Researcher: A tyrosine sits beside a stretch of greasy and charged side chains on our target, the AP complex sigma subunit from Hamiltosporidium.

The target reads: MILKILGFNRKKEIRITRTYFKISIDDKTIIKEILLLKEPDKIIKKEKFTILFEKFASIILCFVVDNSENLFYISNAMNTFVIVLDKYFKRVCELNLIYSFDKVHYLLDNYICNGKVIETDEITILNKMNIFQEKILNEKY

The starting minibinder reads: SEEERERLARRARRLVDISMKAAKEVEEGREEYIERLRSLERAYKRYGDEENLKVFVKHARELLAEIREARRRERA

Predicted complex (target, then binder):
Amino acid sequence: MILKILGFNRKKEIRITRTYFKISIDDKTIIKEILLLKEPDKIIKKEKFTILFEKFASIILCFVVDNSENLFYISNAMNTFVIVLDKYFKRVCELNLIYSFDKVHYLLDNYICNGKVIETDEITILNKMNIFQEKILNEKY
Amino acid sequence: SEEERERLARRARRLVDISMKAAKEVEEGREEYIERLRSLERAYKRYGDEENLKVFVKHARELLAEIREARRRERA
């Protein structure tokens, strides 16, 4: 299962966070360990969980998973998440993650449920995000 | 805790309200600032657990600072 999703910049500022299950390590420790790595490593193995991370849009995306997960499957899930963001925002940037925070979480609601991927079709996710955007444009505040 | 979540939610609401008033005093970029604030407001109301509220408060403070700087430049 996916335990946590975390996105942060090189200044250690959190841009994406979603926790599905509690883990024994806090966000500051995860960020510190990833930033201390000098090589393009993508995996940190711990006793009770594994951290996969990738760089995109000037941030580092991190999936924390239990040790029973297939790491190839998780890597593909991370890539799909980035692809959907990139298609929705037409080249996603850090400002999108900040000021469209609601849309990032709406994506996650339609993508992952209780730490499990529930949708694999990028077009289906994108259609739901576009419908959400249309509702926003038609609503008064 | 629910108590801490509620404190963060009240702070987030106050930051959005203050920022909205400040944004209306800025001419250049006003509509973009207002839309960003509405997006942050939807975010904390829909996704406002304690963890997300901590991130949201930081985003709201950063936006308020940007709006205040823009207002300062227009008044100089």

That tyrosine is target Y99. What faces it?

Modeller: The binder's second and third helices, which also cover target F101. All structures and binding outcomes here are computed, not measured. Each trial is compared with the reference, the best design so far, and substitutions are always in the binder.

Researcher: The first trial makes L to I at position 63 and E to H at position 66, in helix 3. The leucine rests on target Y99, and the glutamate grazes it.

Modeller: That is a predicted loss. H66 hydrogen-bonds to Y99, but binder L40 loses that ring and binder Y47 loses target D102, which may outweigh the new bond.

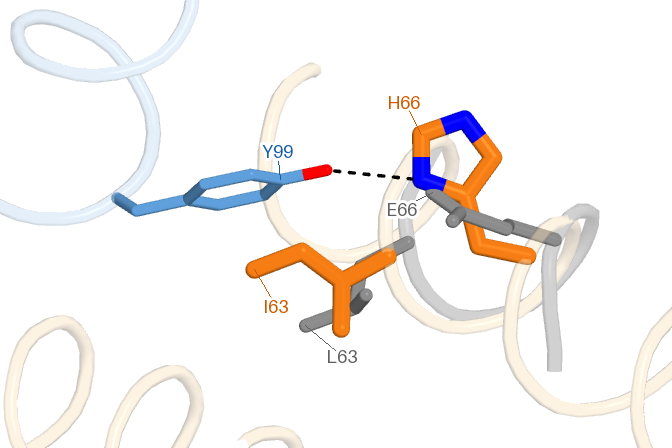
L to I at position 63 and E to H at position 66 near Y99, with old side chains gray, new ones orange and target residues blue. Dashes in these pictures mark polar contacts in a single prediction; the text follows the consensus of the predictions, so the two can differ.

Researcher: What about Y to T at position 47 with K to R at position 58? The loop tyrosine contacts target D102, H105, Y106 and D109, and the lysine touches target E13.

Modeller: A large predicted loss, with no reliable placement of the binder. Threonine is probably too short to replace the ring's packing and hydrogen bonds, though the arginine may contribute.

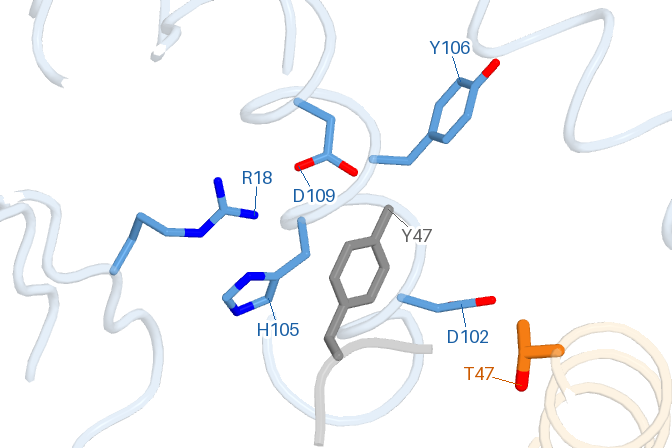
Y to T at position 47, overlaid on the reference pose near target H105, Y106 and D109.

Researcher: And L to I at position 15, away from the interface, with R to G at position 36, which lies against target Y99?

Modeller: This is predicted to impair binding greatly. G36 hardly reaches Y99 and binder L40 loses it, although binder E66 gains a hydrogen bond there. The contacts don't show which substitution is responsible.

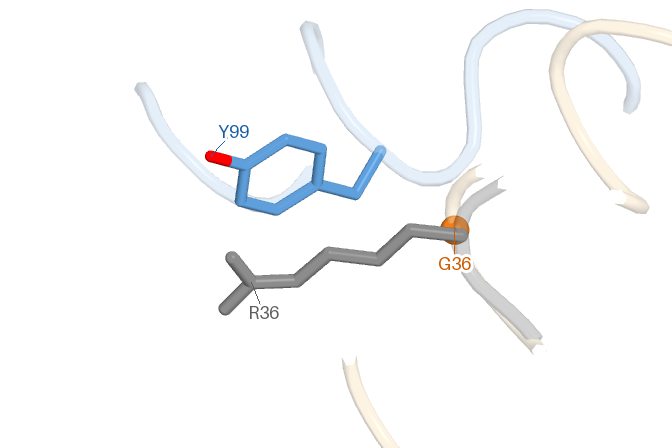
R to G at position 36 beside target Y99.

Researcher: Take K to S at position 58 and H to N at position 59. They touch target E13 and I98, respectively.

Modeller: The pair gives a predicted gain and becomes the reference. S58 has no steady contact, while N59 keeps I98 and hydrogen-bonds to target R15. Smaller, neutral side chains may suit that arginine's surroundings.

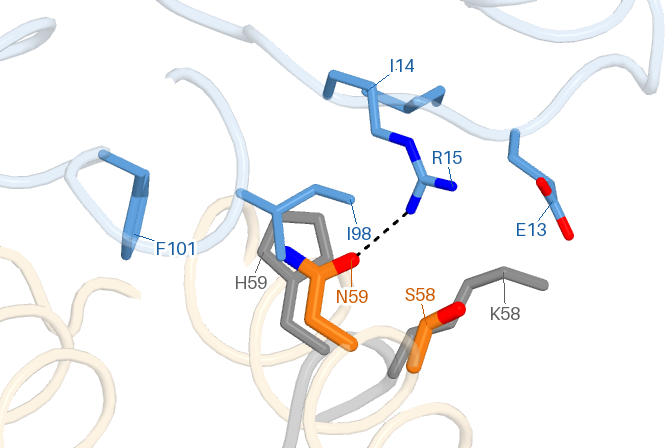
K to S at position 58 and H to N at position 59 near target E13, R15 and I98.

Researcher: Now R to V at position 36, E to L at position 51 and N to S at position 59. The arginine meets target Y99, and the asparagine R15 and I98. The glutamate forms a salt bridge with target K4 and hydrogen bonds with T17 and T19.

Modeller: The predicted loss is large, and the binder's position becomes uncertain. Leucine cannot make the glutamate's polar bonds, a plausible cause among three changes.

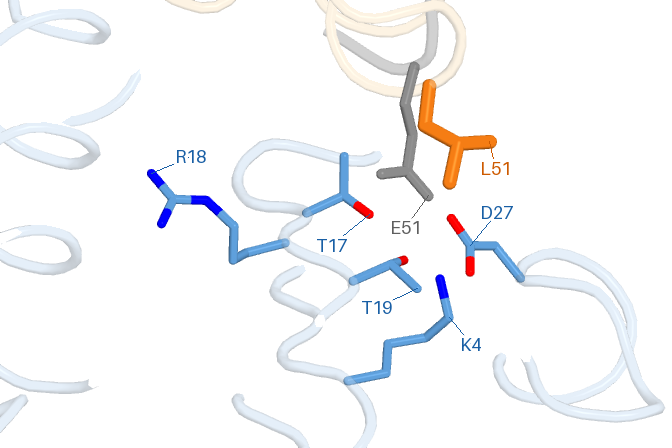
E to L at position 51 near target K4, T17 and T19.

Researcher: Suppose we combine R to Y at position 42, Y to M at position 44 and E to K at position 51. The arginine touches target I136 near K103, the tyrosine brushes F101, and the glutamate pairs with K4.

Modeller: Again, a large predicted loss. Y42 packs against target D102, F132 and I136, but M44 has no stable contact and K51 puts a positive charge beside K4. Trading attraction for repulsion probably hurts.

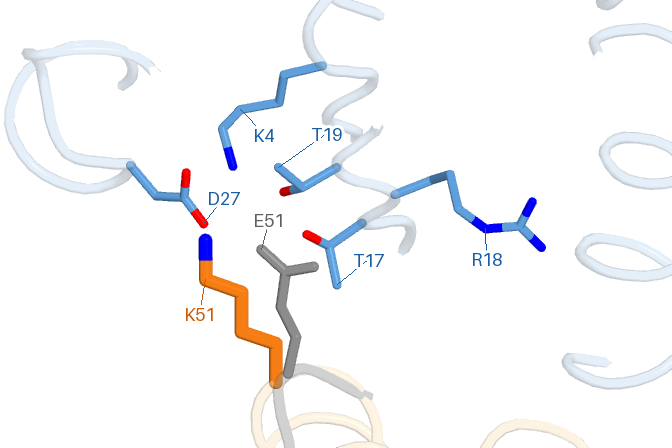
E to K at position 51 near target K4, T19 and D27.

Researcher: What of R to Y at position 42 with N to Y at position 52? The arginine leans on target I136, the asparagine on F101.

Modeller: Together they are predicted to impair binding severely, and no trustworthy pose emerges. The rings may crowd the interface, but neither is tested alone.

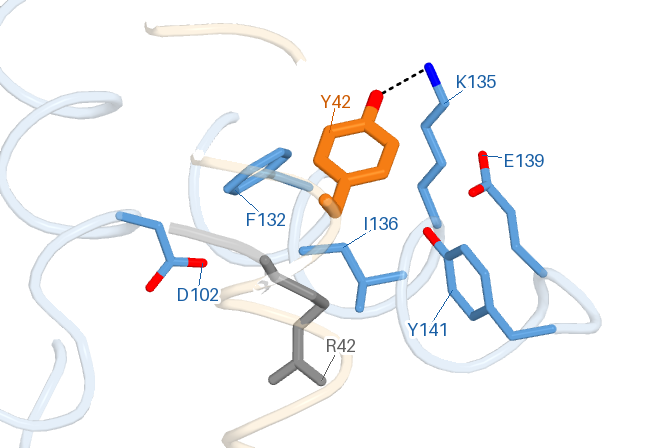
R to Y at position 42 near target D102, F132 and I136.

Researcher: Consider S to H at position 39, L to H at position 40 and N to Y at position 52. The serine skims target Y99, the leucine packs against it, and the asparagine touches F101.

Modeller: A large predicted loss follows, without a dependable binding mode. Helix 2 may lie too close to the target for two histidines, or the tyrosine may be at fault.

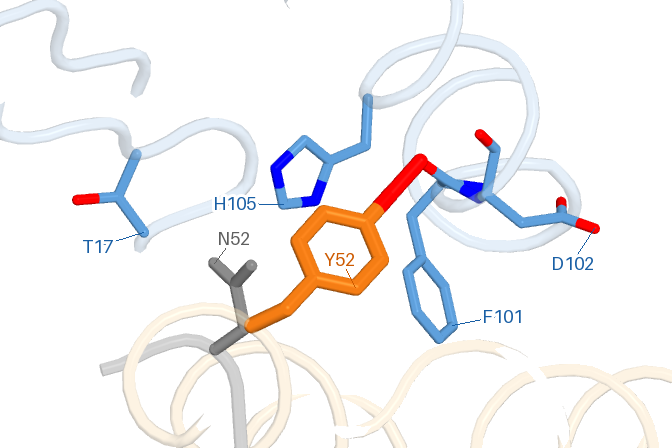
N to Y at position 52 near target T17, F101 and H105.

Researcher: How about A to M at position 43, which sits against target F101 and D102, and E to K at position 66, which just reaches Y99?

Modeller: They are predicted to impair binding sharply. M43 keeps the same neighbours, and K66 makes no lasting contact. The contacts explain little, though methionine may be too bulky here.

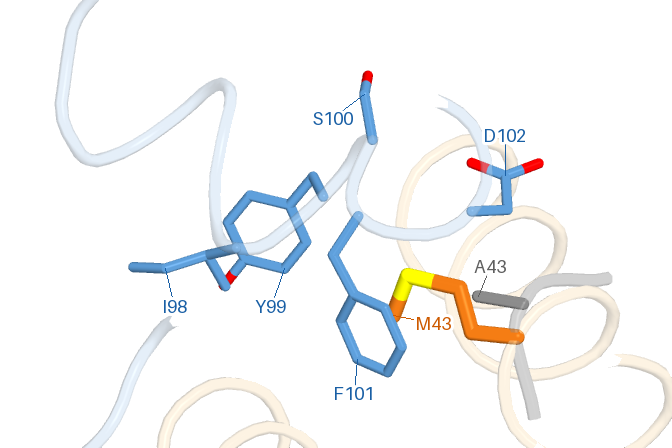
A to M at position 43 beside target F101 and D102.

Researcher: Then Y to R at position 47 and N to W at position 52? The tyrosine packs against target H105 and bonds to Y106 and D109, while the asparagine meets F101.

Modeller: That brings a large predicted loss and an unresolved pose. Arginine could in principle pair with D109, but may not fit as the ring does. Tryptophan's bulk is another suspect.

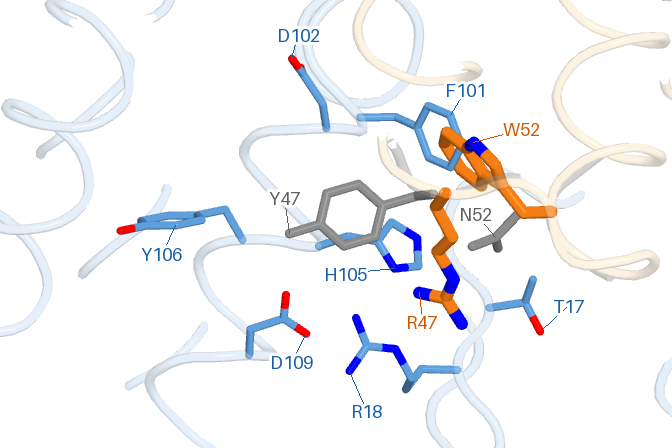
Y to R at position 47 and N to W at position 52, overlaid on the reference pose near target F101, H105 and D109.

Researcher: What happens with R to G at position 36 and L to I at position 63? Both old residues rest on target Y99.

Modeller: This is predicted to improve binding, and becomes the reference. I63 touches target I98 as well as Y99. G36 scarcely meets Y99, but binder Y33 now packs there, and binder S39 bonds to the backbone of target F101 and D102. Removing the arginine may let helix 2 settle differently. Both substitutions appeared in earlier losses, so context evidently matters.

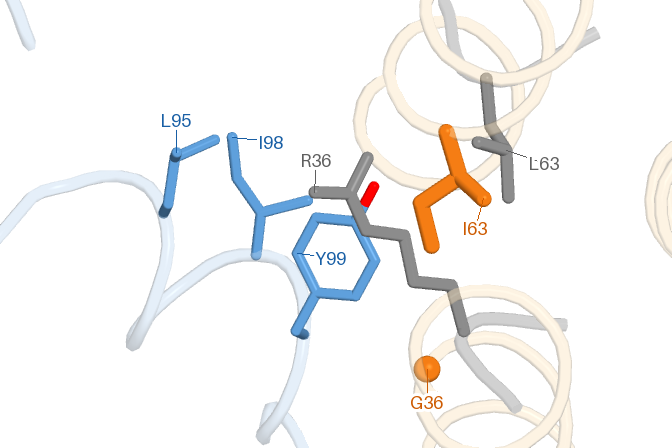
R to G at position 36 and L to I at position 63 near target I98 and Y99.

Researcher: Next, R to W at position 38, which has no steady contact, and N to H at position 52, against target F101.

Modeller: Predicted binding is essentially unchanged, so the reference stays. W38 reaches target K140, and H52 packs against F101 and H105 and hydrogen-bonds to T17 and R18. The cost of burying polar groups may offset these additions.

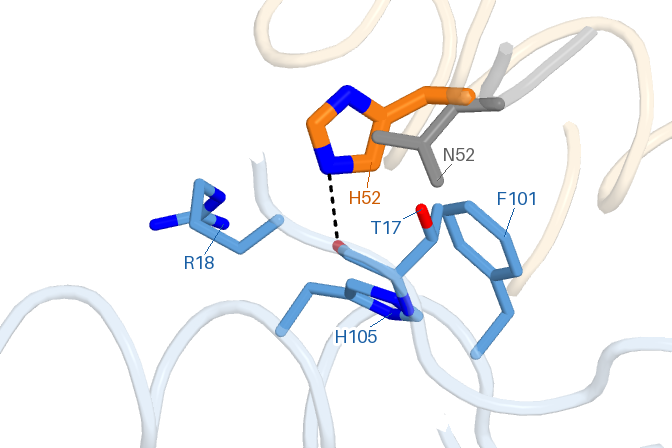
N to H at position 52 among target T17, R18, F101 and H105.

Researcher: Take Y to A at position 33, S to E at position 39 and Y to K at position 47. These touch target Y99, F101 and D102, and H105 and D109, respectively.

Modeller: The result is a large predicted loss, with no convincing placement. Two contacting rings disappear and an acid is introduced near D102, so any of the three could be responsible.

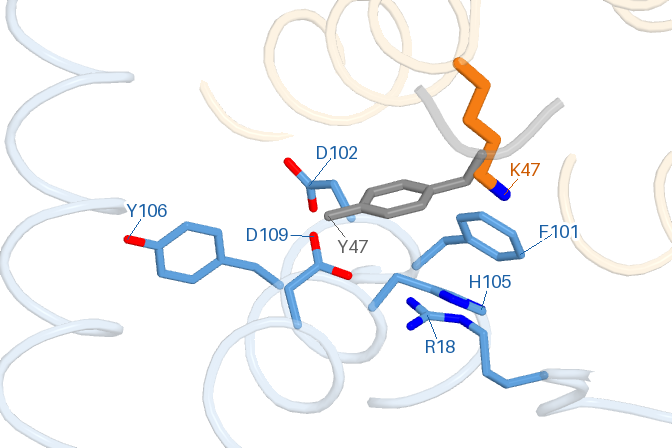
Y to K at position 47, overlaid on the reference pose near target H105, Y106 and D109.

Researcher: And F to I at position 56, E to H at position 66 and I to V at position 67? The phenylalanine packs against target F101, the glutamate hydrogen-bonds to Y99, and the isoleucine has no regular partner.

Modeller: A predicted gain, and all three enter the reference. I56 keeps F101, V67 stays clear, and H66 both bonds to Y99 and packs against it. Binder Y47 also reaches F101. Closer packing around both target rings may explain it, though no substitution is isolated.

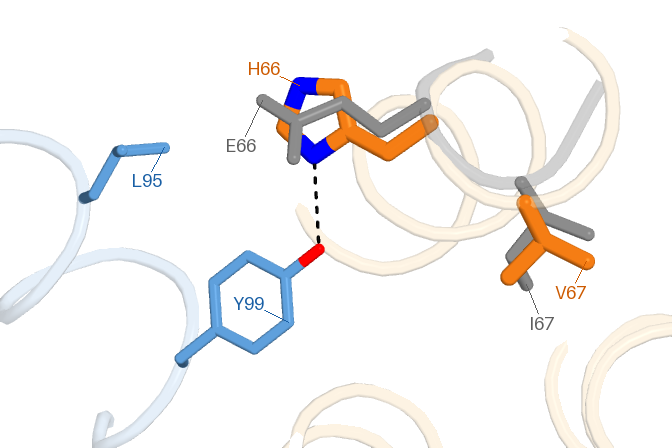
E to H at position 66 and I to V at position 67 near target L95 and Y99.

Researcher: What about G to R at position 36 and E to N at position 62? The glycine is barely in reach of target Y99. The glutamate forms a salt bridge with R15 and touches I98, near E13.

Modeller: They are predicted to impair binding. R36 regains Y99, but binder Y33 loses it, and binder S39 loses its backbone bonds to F101 and D102. N62 gives up the salt bridge. Either change could account for the loss.

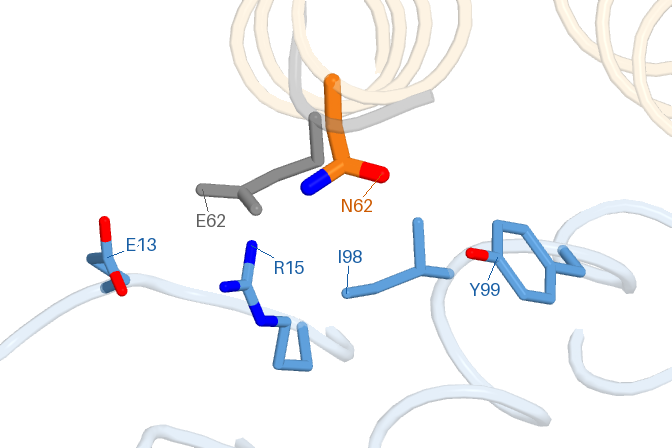
E to N at position 62 near target E13, R15 and I98.

Researcher: And S to A at position 58 with I to R at position 63? The serine now hydrogen-bonds to target R15, and the isoleucine covers I98 and Y99.

Modeller: The predicted loss is large. R63 adds contact with target L95 and a bond to Y99, but A58 lets go of R15, and the same Y33 and S39 contacts vanish. A long, charged side chain may sit poorly on this greasy patch.

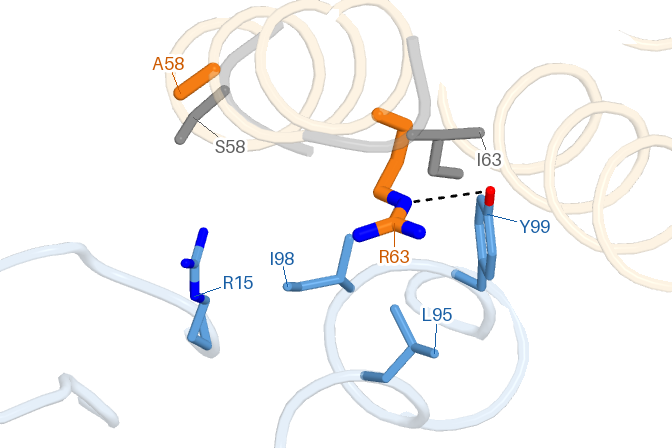
S to A at position 58 and I to R at position 63 near target R15, L95, I98 and Y99.

Researcher: Which design comes out best?

Modeller: The reference carrying G36, I56, S58, N59, I63, H66 and V67. It shows a large predicted gain over the start, with a confidently modelled interface.

Its sequence is: SEEERERLARRARRLVDISMKAAKEVEEGREEYIEGLRSLERAYKRYGDEENLKVIVSNAREILAHVREARRRERA

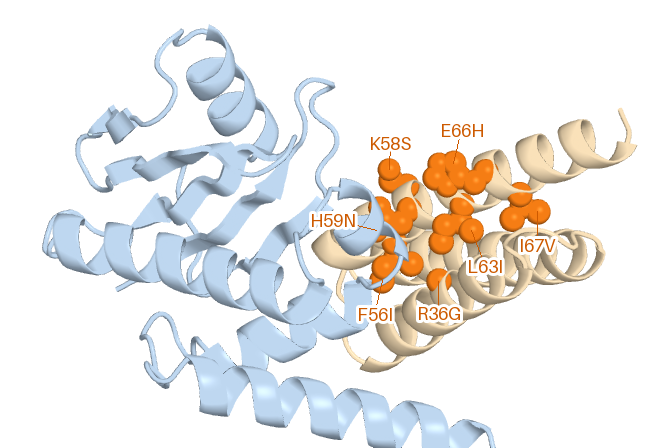
The final complex, with the target pale blue, the binder pale orange and side chains that differ from the start as orange spheres.

Researcher: So what does this target want?

Modeller: The predictions favor surrounding target I98, Y99 and F101 with nonpolar or ring side chains: binder Y33, I56, I63 and H66. On helix 2 they favor small residues, G36, S39 and A43, with the serine bonding to the target backbone. Binder Y47 spans target F101, H105 and D109. Binder E51 and E62 supply acids for target K4 and R15, and the small, polar S58 and N59 also bond to R15.

They disfavor designs that replace binder Y47 or E51, enlarge positions 39 or 43, put tyrosine at 42, tyrosine or tryptophan at 52, or arginine at 63. These lessons come from combined substitutions, so each remains an inference.